An arginine on a helix of the target, met by a tryptophan and two acidic residues of the binder, marked this site on a GAF and HTH_10 associated domain-containing protein from Halobacteria. All structures and binding outcomes were computed, not measured.

Target sequence: MSVLCEITVPAEEFVLEDALTSAPDMRIEIKRVVAGPEDVTPYFWAYGDSVEAFDRALRDDETISNMVILEEQENDERFYRVSWNGAVPNLLSAITDAKATILEAVSGDDHRWELKMLFPDRDALTEFHAYCIDNDLDFELERVYRPENPQETAEYGVTDDQHEALTAAYDAGYFGVPREETLGEVAERLDISTNALSTRLRRGQRNLLSNTIVHDT

Starting nanobody (VHH) sequence: QVQLVESGGGLVQAGGSLRLSCAASGRTSGINAMGWYRQAPGKQRELVAAITSGGSTKYGDFVKGRFTISRGNAKNTVYLQMNSLSVEDTAVYYCAAVRGVSGVDAFWFFEDAYYWGQGTQVTVSS

This is the structural model for those sequences.
Amino acid sequence: MSVLCEITVPAEEFVLEDALTSAPDMRIEIKRVVAGPEDVTPYFWAYGDSVEAFDRALRDDETISNMVILEEQENDERFYRVSWNGAVPNLLSAITDAKATILEAVSGDDHRWELKMLFPDRDALTEFHAYCIDNDLDFELERVYRPENPQETAEYGVTDDQHEALTAAYDAGYFGVPREETLGEVAERLDISTNALSTRLRRGQRNLLSNTIVHDT
Amino acid sequence: QVQLVESGGGLVQAGGSLRLSCAASGRTSGINAMGWYRQAPGKQRELVAAITSGGSTKYGDFVKGRFTISRGNAKNTVYLQMNSLSVEDTAVYYCAAVRGVSGVDAFWFFEDAYYWGQGTQVTVSS
Repeated sequence: MSVLCEITVPAEEFVLEDALTSAPDMRIEIKRVVAGPEDVTPYFWAYGDSVEAFDRALRDDETISNMVILEEQENDERFYRVSWNGAVPNLLSAITDAKATILEAVSGDDHRWELKMLFPDRDALTEFHAYCIDNDLDFELERVYRPENPQETAEYGVTDDQHEALTAAYDAGYFGVPREETLGEVAERLDISTNALSTRLRRGQRNLLSNTIVHDT
Repeated sequence: QVQLVESGGGLVQAGGSLRLSCAASGRTSGINAMGWYRQAPGKQRELVAAITSGGSTKYGDFVKGRFTISRGNAKNTVYLQMNSLSVEDTAVYYCAAVRGVSGVDAFWFFEDAYYWGQGTQVTVSS
């Protein structure tokens, strides 16, 4: 039976480390990664207020041999193809060896990637996890669930970190009118940056809305 | 990462009792099940007991009411009370956990857990 797994990894374990570090206000959504023996070619949307800084970071990155803007929207959303001439990341090799499929890959504010992957069975996930630990790959396993039980695993589609952020903000009165605590005060309670908390809340709220009111999966 | 540390192992006479504890540290929010496996020399690792965050429990068939798993109050700690011990209970006892899984599938994922402690030795003398 197949299993779904959501992980977070630092960008150095995956792709686009320099660009994400240089333009932290950008959101990147990978649609496809073509990995050959000698190169990696990600295709991705880039959104956010730092598009020019992000574009410059891609142009200045010595590990990127080609960068092409394939589509540009009026709202400064860009679709890129980037040819990366570095070695294939160990994480990508481990995903391939486990016969897993990356379904979604989205950047976070803390220079990390959030990956949603489909494993052919529970054993493949366990072997992938063991491989990552044995090779000292820095990753965090966020959620694991069977496709037929998504509601039970992901109440309203929120991760454990998003659930923690939402409940802490709720209990602190951040969502109250008038607000009892600021975003910064809640972030301090959680010992994370204000930007990290903002991202977790926004993503948690989007997931909650899509599974309750909007239904836009 | 989640780190699991067992304690409470040791030597005990047949018919005696022992209480194991396992403390989870690191990224402990979202732990859905914790529990114990054991492995005797030359044997396969086998389930002893598991408990979910919701309080549901599962025991290996050989336990036969002799062992009880419980959770600590506000901590990610589980205890295994082992009574009426026999020589066949001699093994290394490993704490295990799963995190971020569906509540309905917590025991299914625990069958192939991905967080493990280093183990604590339990030796039952006759």

Numbering is sequential along each chain, and all replacements were in the binder. Its CDR3 loop spanned that arginine, target R122, and the target strand from E140 to Y145.

## Candidate 1

Y115W replaced a CDR3 tyrosine that grazed target H129 and L141. Modelled in complex, the variant was seemingly a far weaker binder than the start. No reliable pose emerged, and such light contacts did not explain the loss.

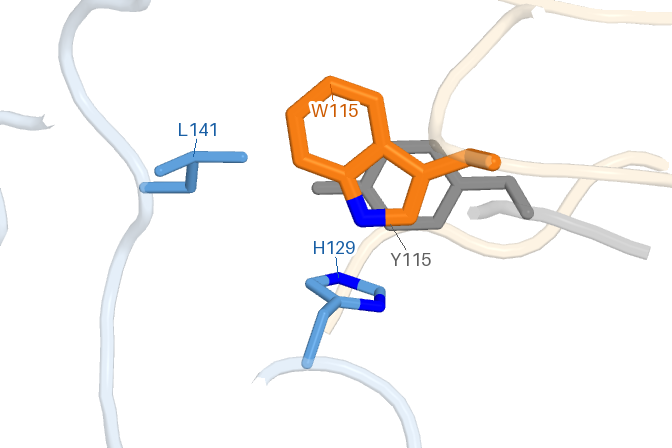
Y115W beside target H129 and L141, with the old side chain gray, the new one orange and target residues blue. The close-ups each come from a single predicted structure, whose polar contacts are dashed; a bond that most other predictions lack is treated as absent in the text.

## Candidate 2

W108D, F109Q and E111Y altered CDR3. W108 had rested on target V3, R122 and R146, F109 on V3 and V144 through R146, and E111 had paired with R122. With these replacements, predicted binding weakened sharply. The complex could not be modelled confidently, plausibly because two aromatic surfaces and a salt bridge disappeared together.

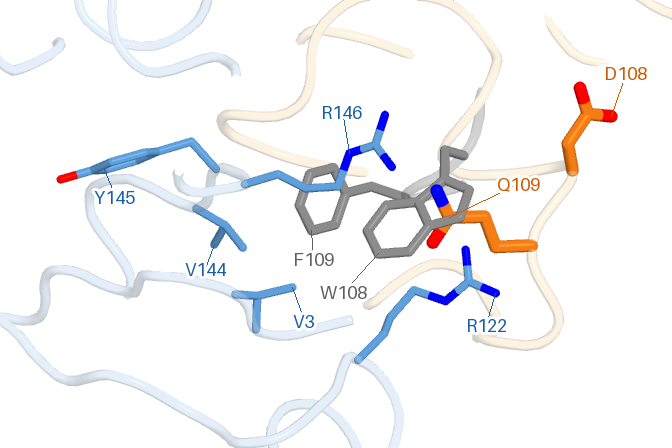
F109Q and W108D on the earlier pose, with target V3, R122 and V144 through R146.

## Candidate 3

Y114D removed a CDR3 ring lying against target H129, L141 and V144. Following this replacement, computed binding was greatly reduced. No dependable pose remained, perhaps because a carboxylate is costly to bury against a largely nonpolar patch.

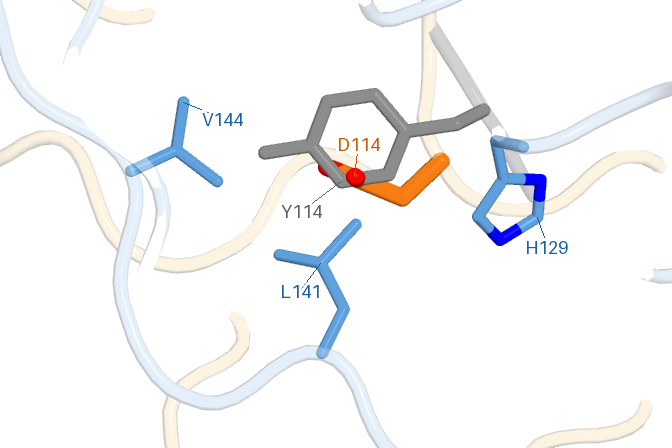
Y114D on the earlier pose, with target H129, L141 and V144.

## Candidate 4

N32S, D112S and Y114L came together. N32 in CDR1 had no steady contact, D112 touched target R122 and hydrogen-bonded to T126 near D123, and Y114 covered the patch just described. The modelled variant was seemingly a stronger binder and became the best design so far.

In a shifted pose, S112 met target R122, L114 lay against target T126 and H129, and binder R27 gained packing against target E140. Relieving repulsion from target D123 may have helped, but no replacement was isolated.

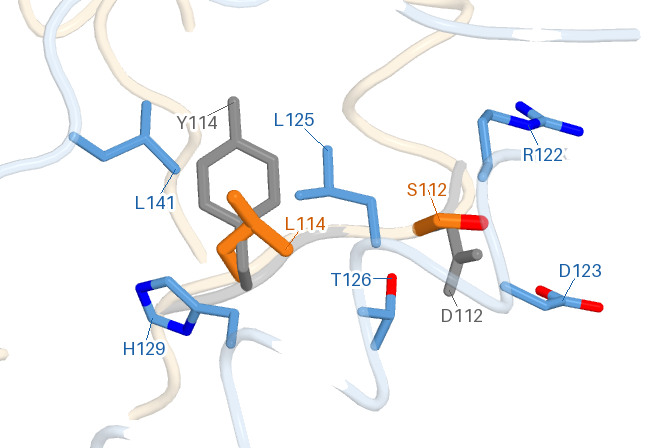
Y114L and D112S near target R122, D123, T126 and H129, with the old binder superposed.

## Candidate 5

G103H, W108Y and L114N changed CDR3. G103 lacked a steady partner, W108 contacted target M1, V3, R122 and R146, and L114 touched target T126 and H129. With these replacements, predicted binding weakened greatly.

In a different pose, H103 remained free, Y108 met target R122 and V144, and N114 reached target I133. Losing the broad tryptophan surface may have contributed, although the backbone hydrogen bond to target R122 survived.

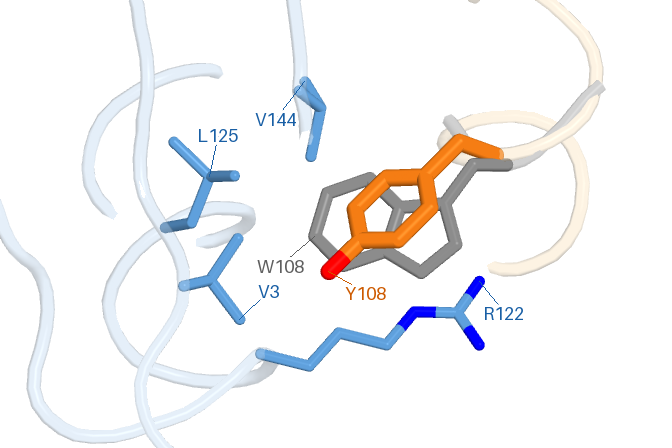
W108Y near target V3, R122, L125 and V144, with the old binder superposed.

## Candidate 6

V104P, F109L and L114D were combined in CDR3. V104 had brushed target N149, F109 lay across target V3, R122 and V144 through R146, and L114 met target T126 and H129. Afterwards, computed binding was much reduced. No convincing pose formed, possibly owing to the lost ring or the added charge.

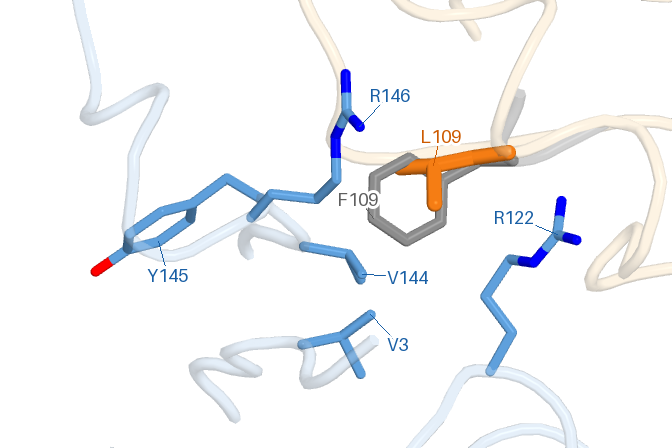
F109L on the earlier pose, with target V3, R122 and V144 through R146.

## Candidate 7

S56M replaced a CDR2 serine without a lasting target contact. The modelled variant appeared to be a much weaker binder. Its placement was uncertain, and the contacts offered no explanation.

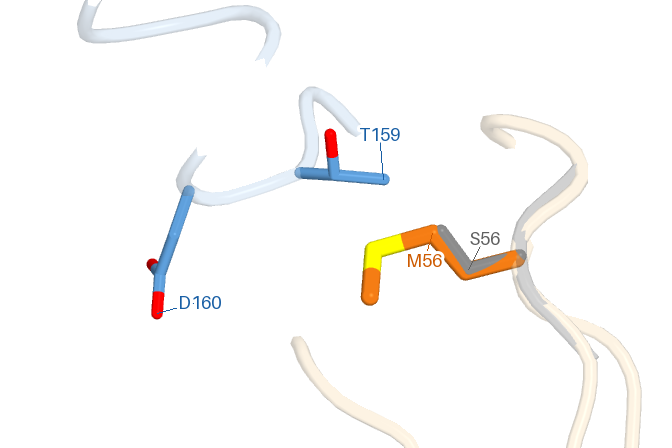
S56M on the earlier pose, with target T159 and D160.

## Candidate 8

L114N alone replaced the leucine on target T126 and H129. With it, predicted binding held roughly steady, and leucine was retained. N114 met target I133 in a different pose, suggesting that a neutral polar residue could be accommodated. Candidate 5's loss therefore probably involved its other replacements.

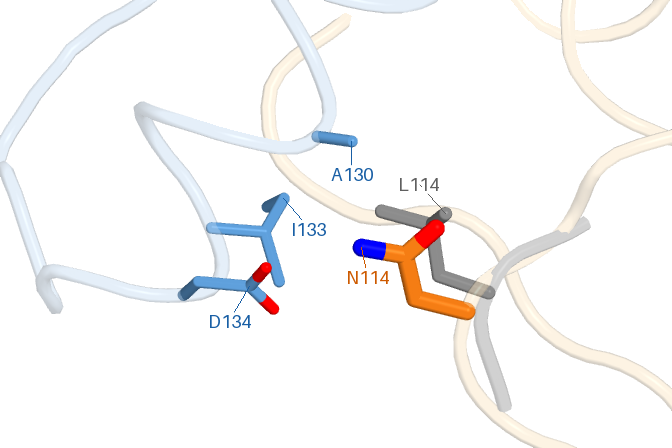
L114N near target A130, I133 and D134, with the old binder superposed.

## Candidate 9

S53Y, G100V and Y115N spanned CDR2 and CDR3. S53 had no steady partner, G100 shared a backbone hydrogen bond with target V144, and Y115 rested on target H129. Following these replacements, computed binding fell steeply. No pose was dependable. A branched valine might crowd the backbone pairing, though its effect was not isolated.

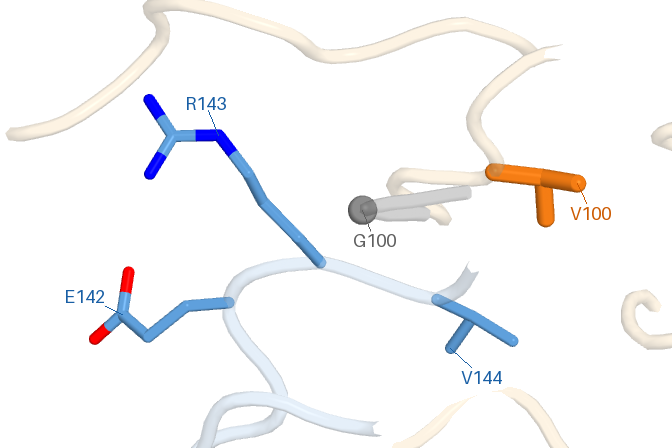
G100V beside target E142, R143 and V144.

## Candidate 10

G103L, D105Q and E111D altered CDR3. G103 lacked steady contacts, D105 formed a salt bridge with target R146 and a hydrogen bond with N149, and E111 paired with target R122. The modelled variant was seemingly a far weaker binder. It had no reliable pose; neutralizing one acid and shortening the other may have disrupted both arginine pairings.

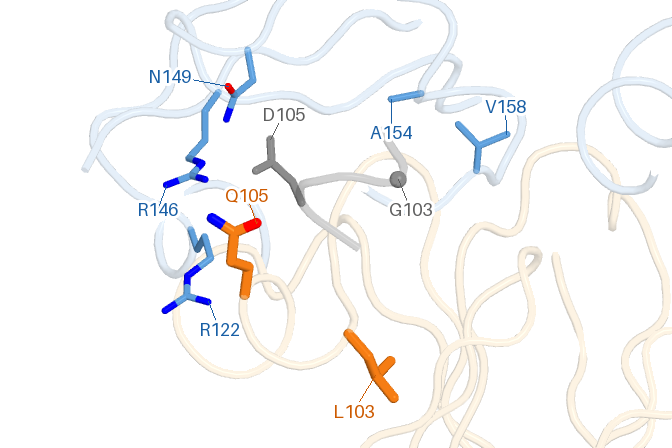
D105Q and G103L on the earlier pose, with target R122, R146 and N149.

## Candidate 11

V104P alone replaced the valine that skimmed target N149. With it, predicted binding improved, making this the best design so far.

P104 made no steady contact, but the pose shifted. Binder S102 gained a backbone hydrogen bond with target V144 and packing against Y145, and binder D105 settled against target R146. Binder R27 and F109 lost packing against target E140 and R122, respectively. Proline may have stiffened the loop in a favorable shape, and candidate 6's loss probably involved F109L, L114D or both.

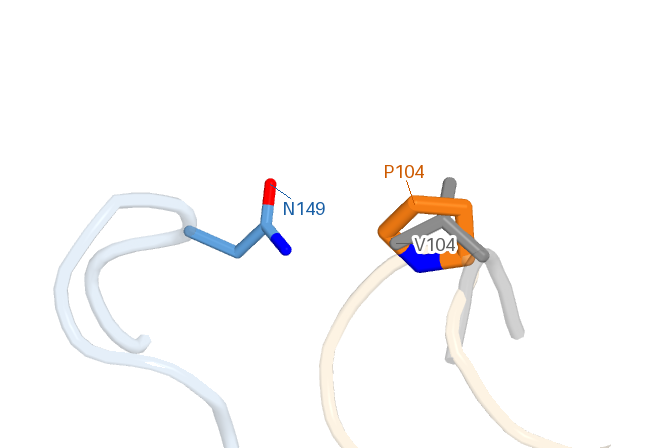
V104P near target N149, with the old binder superposed.

## Candidate 12

G100I, P104E and S112E replaced the glycine bonded to target V144, the new proline and the serine touching target R122. Computed binding was then greatly reduced. No trustworthy pose emerged. Crowding at the strand, a looser loop and renewed negative charge near target D123 were all possible causes.

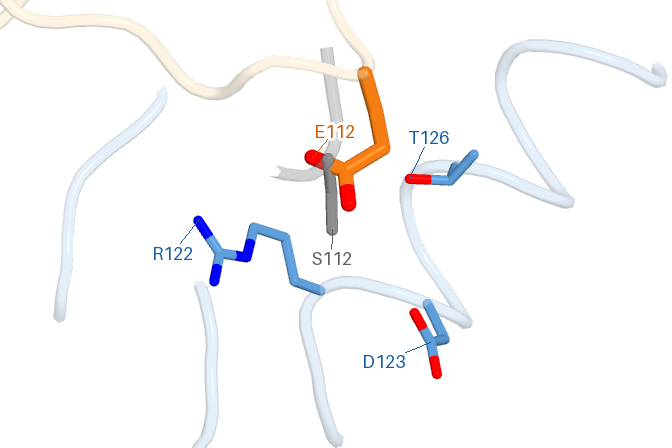
S112E beside target R122, D123 and T126.

## Candidate 13

R27L and S29Y in CDR1 accompanied R99I in CDR3. R27 had formed salt bridges with target E140 and E142, while S29 hydrogen-bonded to target D161 and R99 to the target L141 backbone. The modelled variant appeared to bind far more weakly.

In a shifted pose, L27 lost steady contact, Y29 lay along target E140 through E142, and I99 grazed target L141 and V144. Binder Q1 lost packing against target I133 and its hydrogen bond to F139. The new packing apparently could not offset the lost polar interactions.

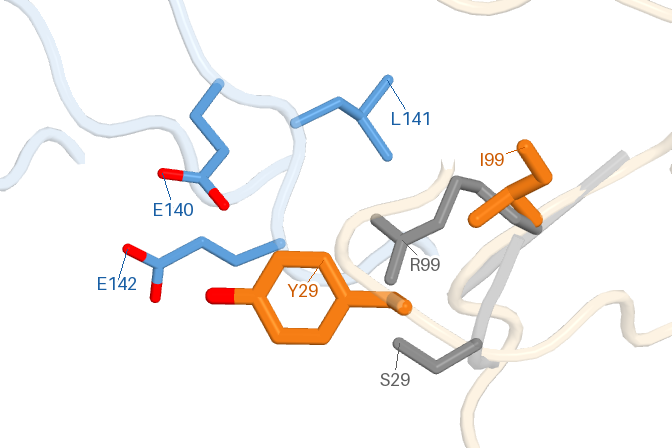
S29Y and R99I near target E140, L141 and E142, with the old binder superposed.

## Candidate 14

W108R replaced the tryptophan against target M1, V3, R122 and R146. With it, predicted binding weakened severely. The binder could not be placed confidently, probably because a broad ring gave way to a positive charge beside two target arginines.

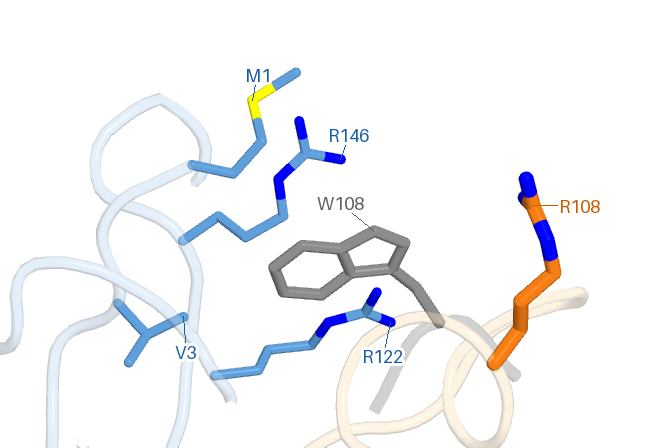
W108R on the earlier pose, with target M1, V3, R122 and R146.

## Candidate 15

L114H exchanged the leucine on target T126 and H129. Following this replacement, computed binding was reduced. In a different pose, H114 touched target I133 and hydrogen-bonded to D134. Asparagine had also moved to I133 without penalty, so relocation alone did not explain the decline.

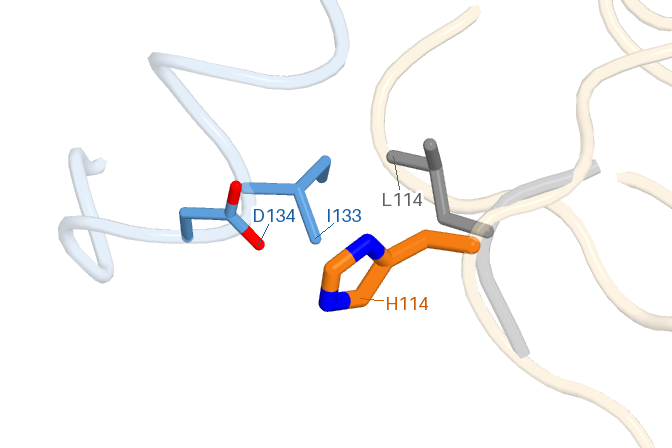
L114H near target I133 and D134, with the old binder superposed.

## Candidate 16

T52N, W108Q and F109L changed a CDR2 residue without steady contacts and both CDR3 rings against target V3 and R146. The modelled variant was seemingly a much weaker binder. No reliable pose remained, plausibly reflecting lost aromatic packing.

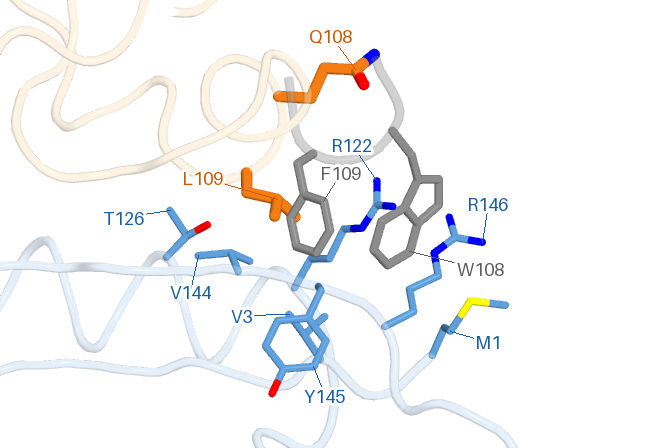
F109L and W108Q beside target M1, V3, R122 and V144 through R146.

## Final design and site preferences

Candidate 11 was the best overall, carrying N32S, V104P, D112S and Y114L. Its predicted binding far exceeded that of the start, with moderate confidence in the interface.

Final sequence: QVQLVESGGGLVQAGGSLRLSCAASGRTSGISAMGWYRQAPGKQRELVAAITSGGSTKYGDFVKGRFTISRGNAKNTVYLQMNSLSVEDTAVYYCAAVRGVSGPDAFWFFESALYWGQGTQVTVSS

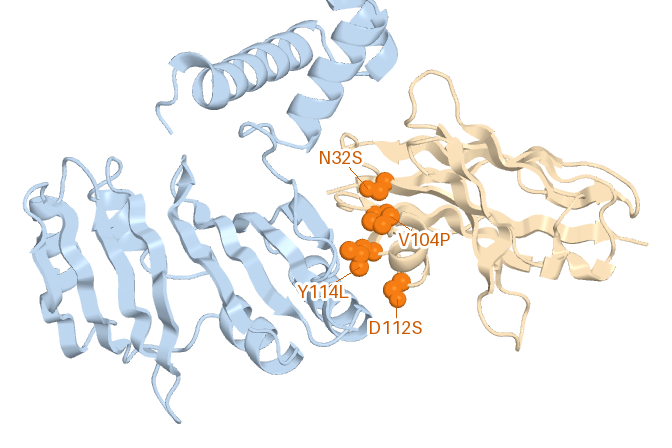
The final complex, with the target pale blue, the binder pale orange and side chains differing from the start as orange spheres.

The predictions favored large aromatic residues at binder positions 108 and 109, against target V3, R146 and their neighbors, although only W108 was replaced alone. They also favored complementary charges, with binder D105 and E111 facing target R146 and R122, and binder R27 facing target E140 and E142. Along the target strand, binder R99, G100 and S102 supplied hydrogen bonds, the last apparently helped by proline at 104. Support for the charged positions and G100 came only from combined replacements.

Beside the target helix, the models favored a small neutral residue at binder position 112, also never isolated, and leucine at 114, with asparagine comparable. They disfavored aspartate or histidine at 114, arginine at 108, probably bulk at 100 and, for unexplained reasons, tryptophan at 115 and methionine at 56.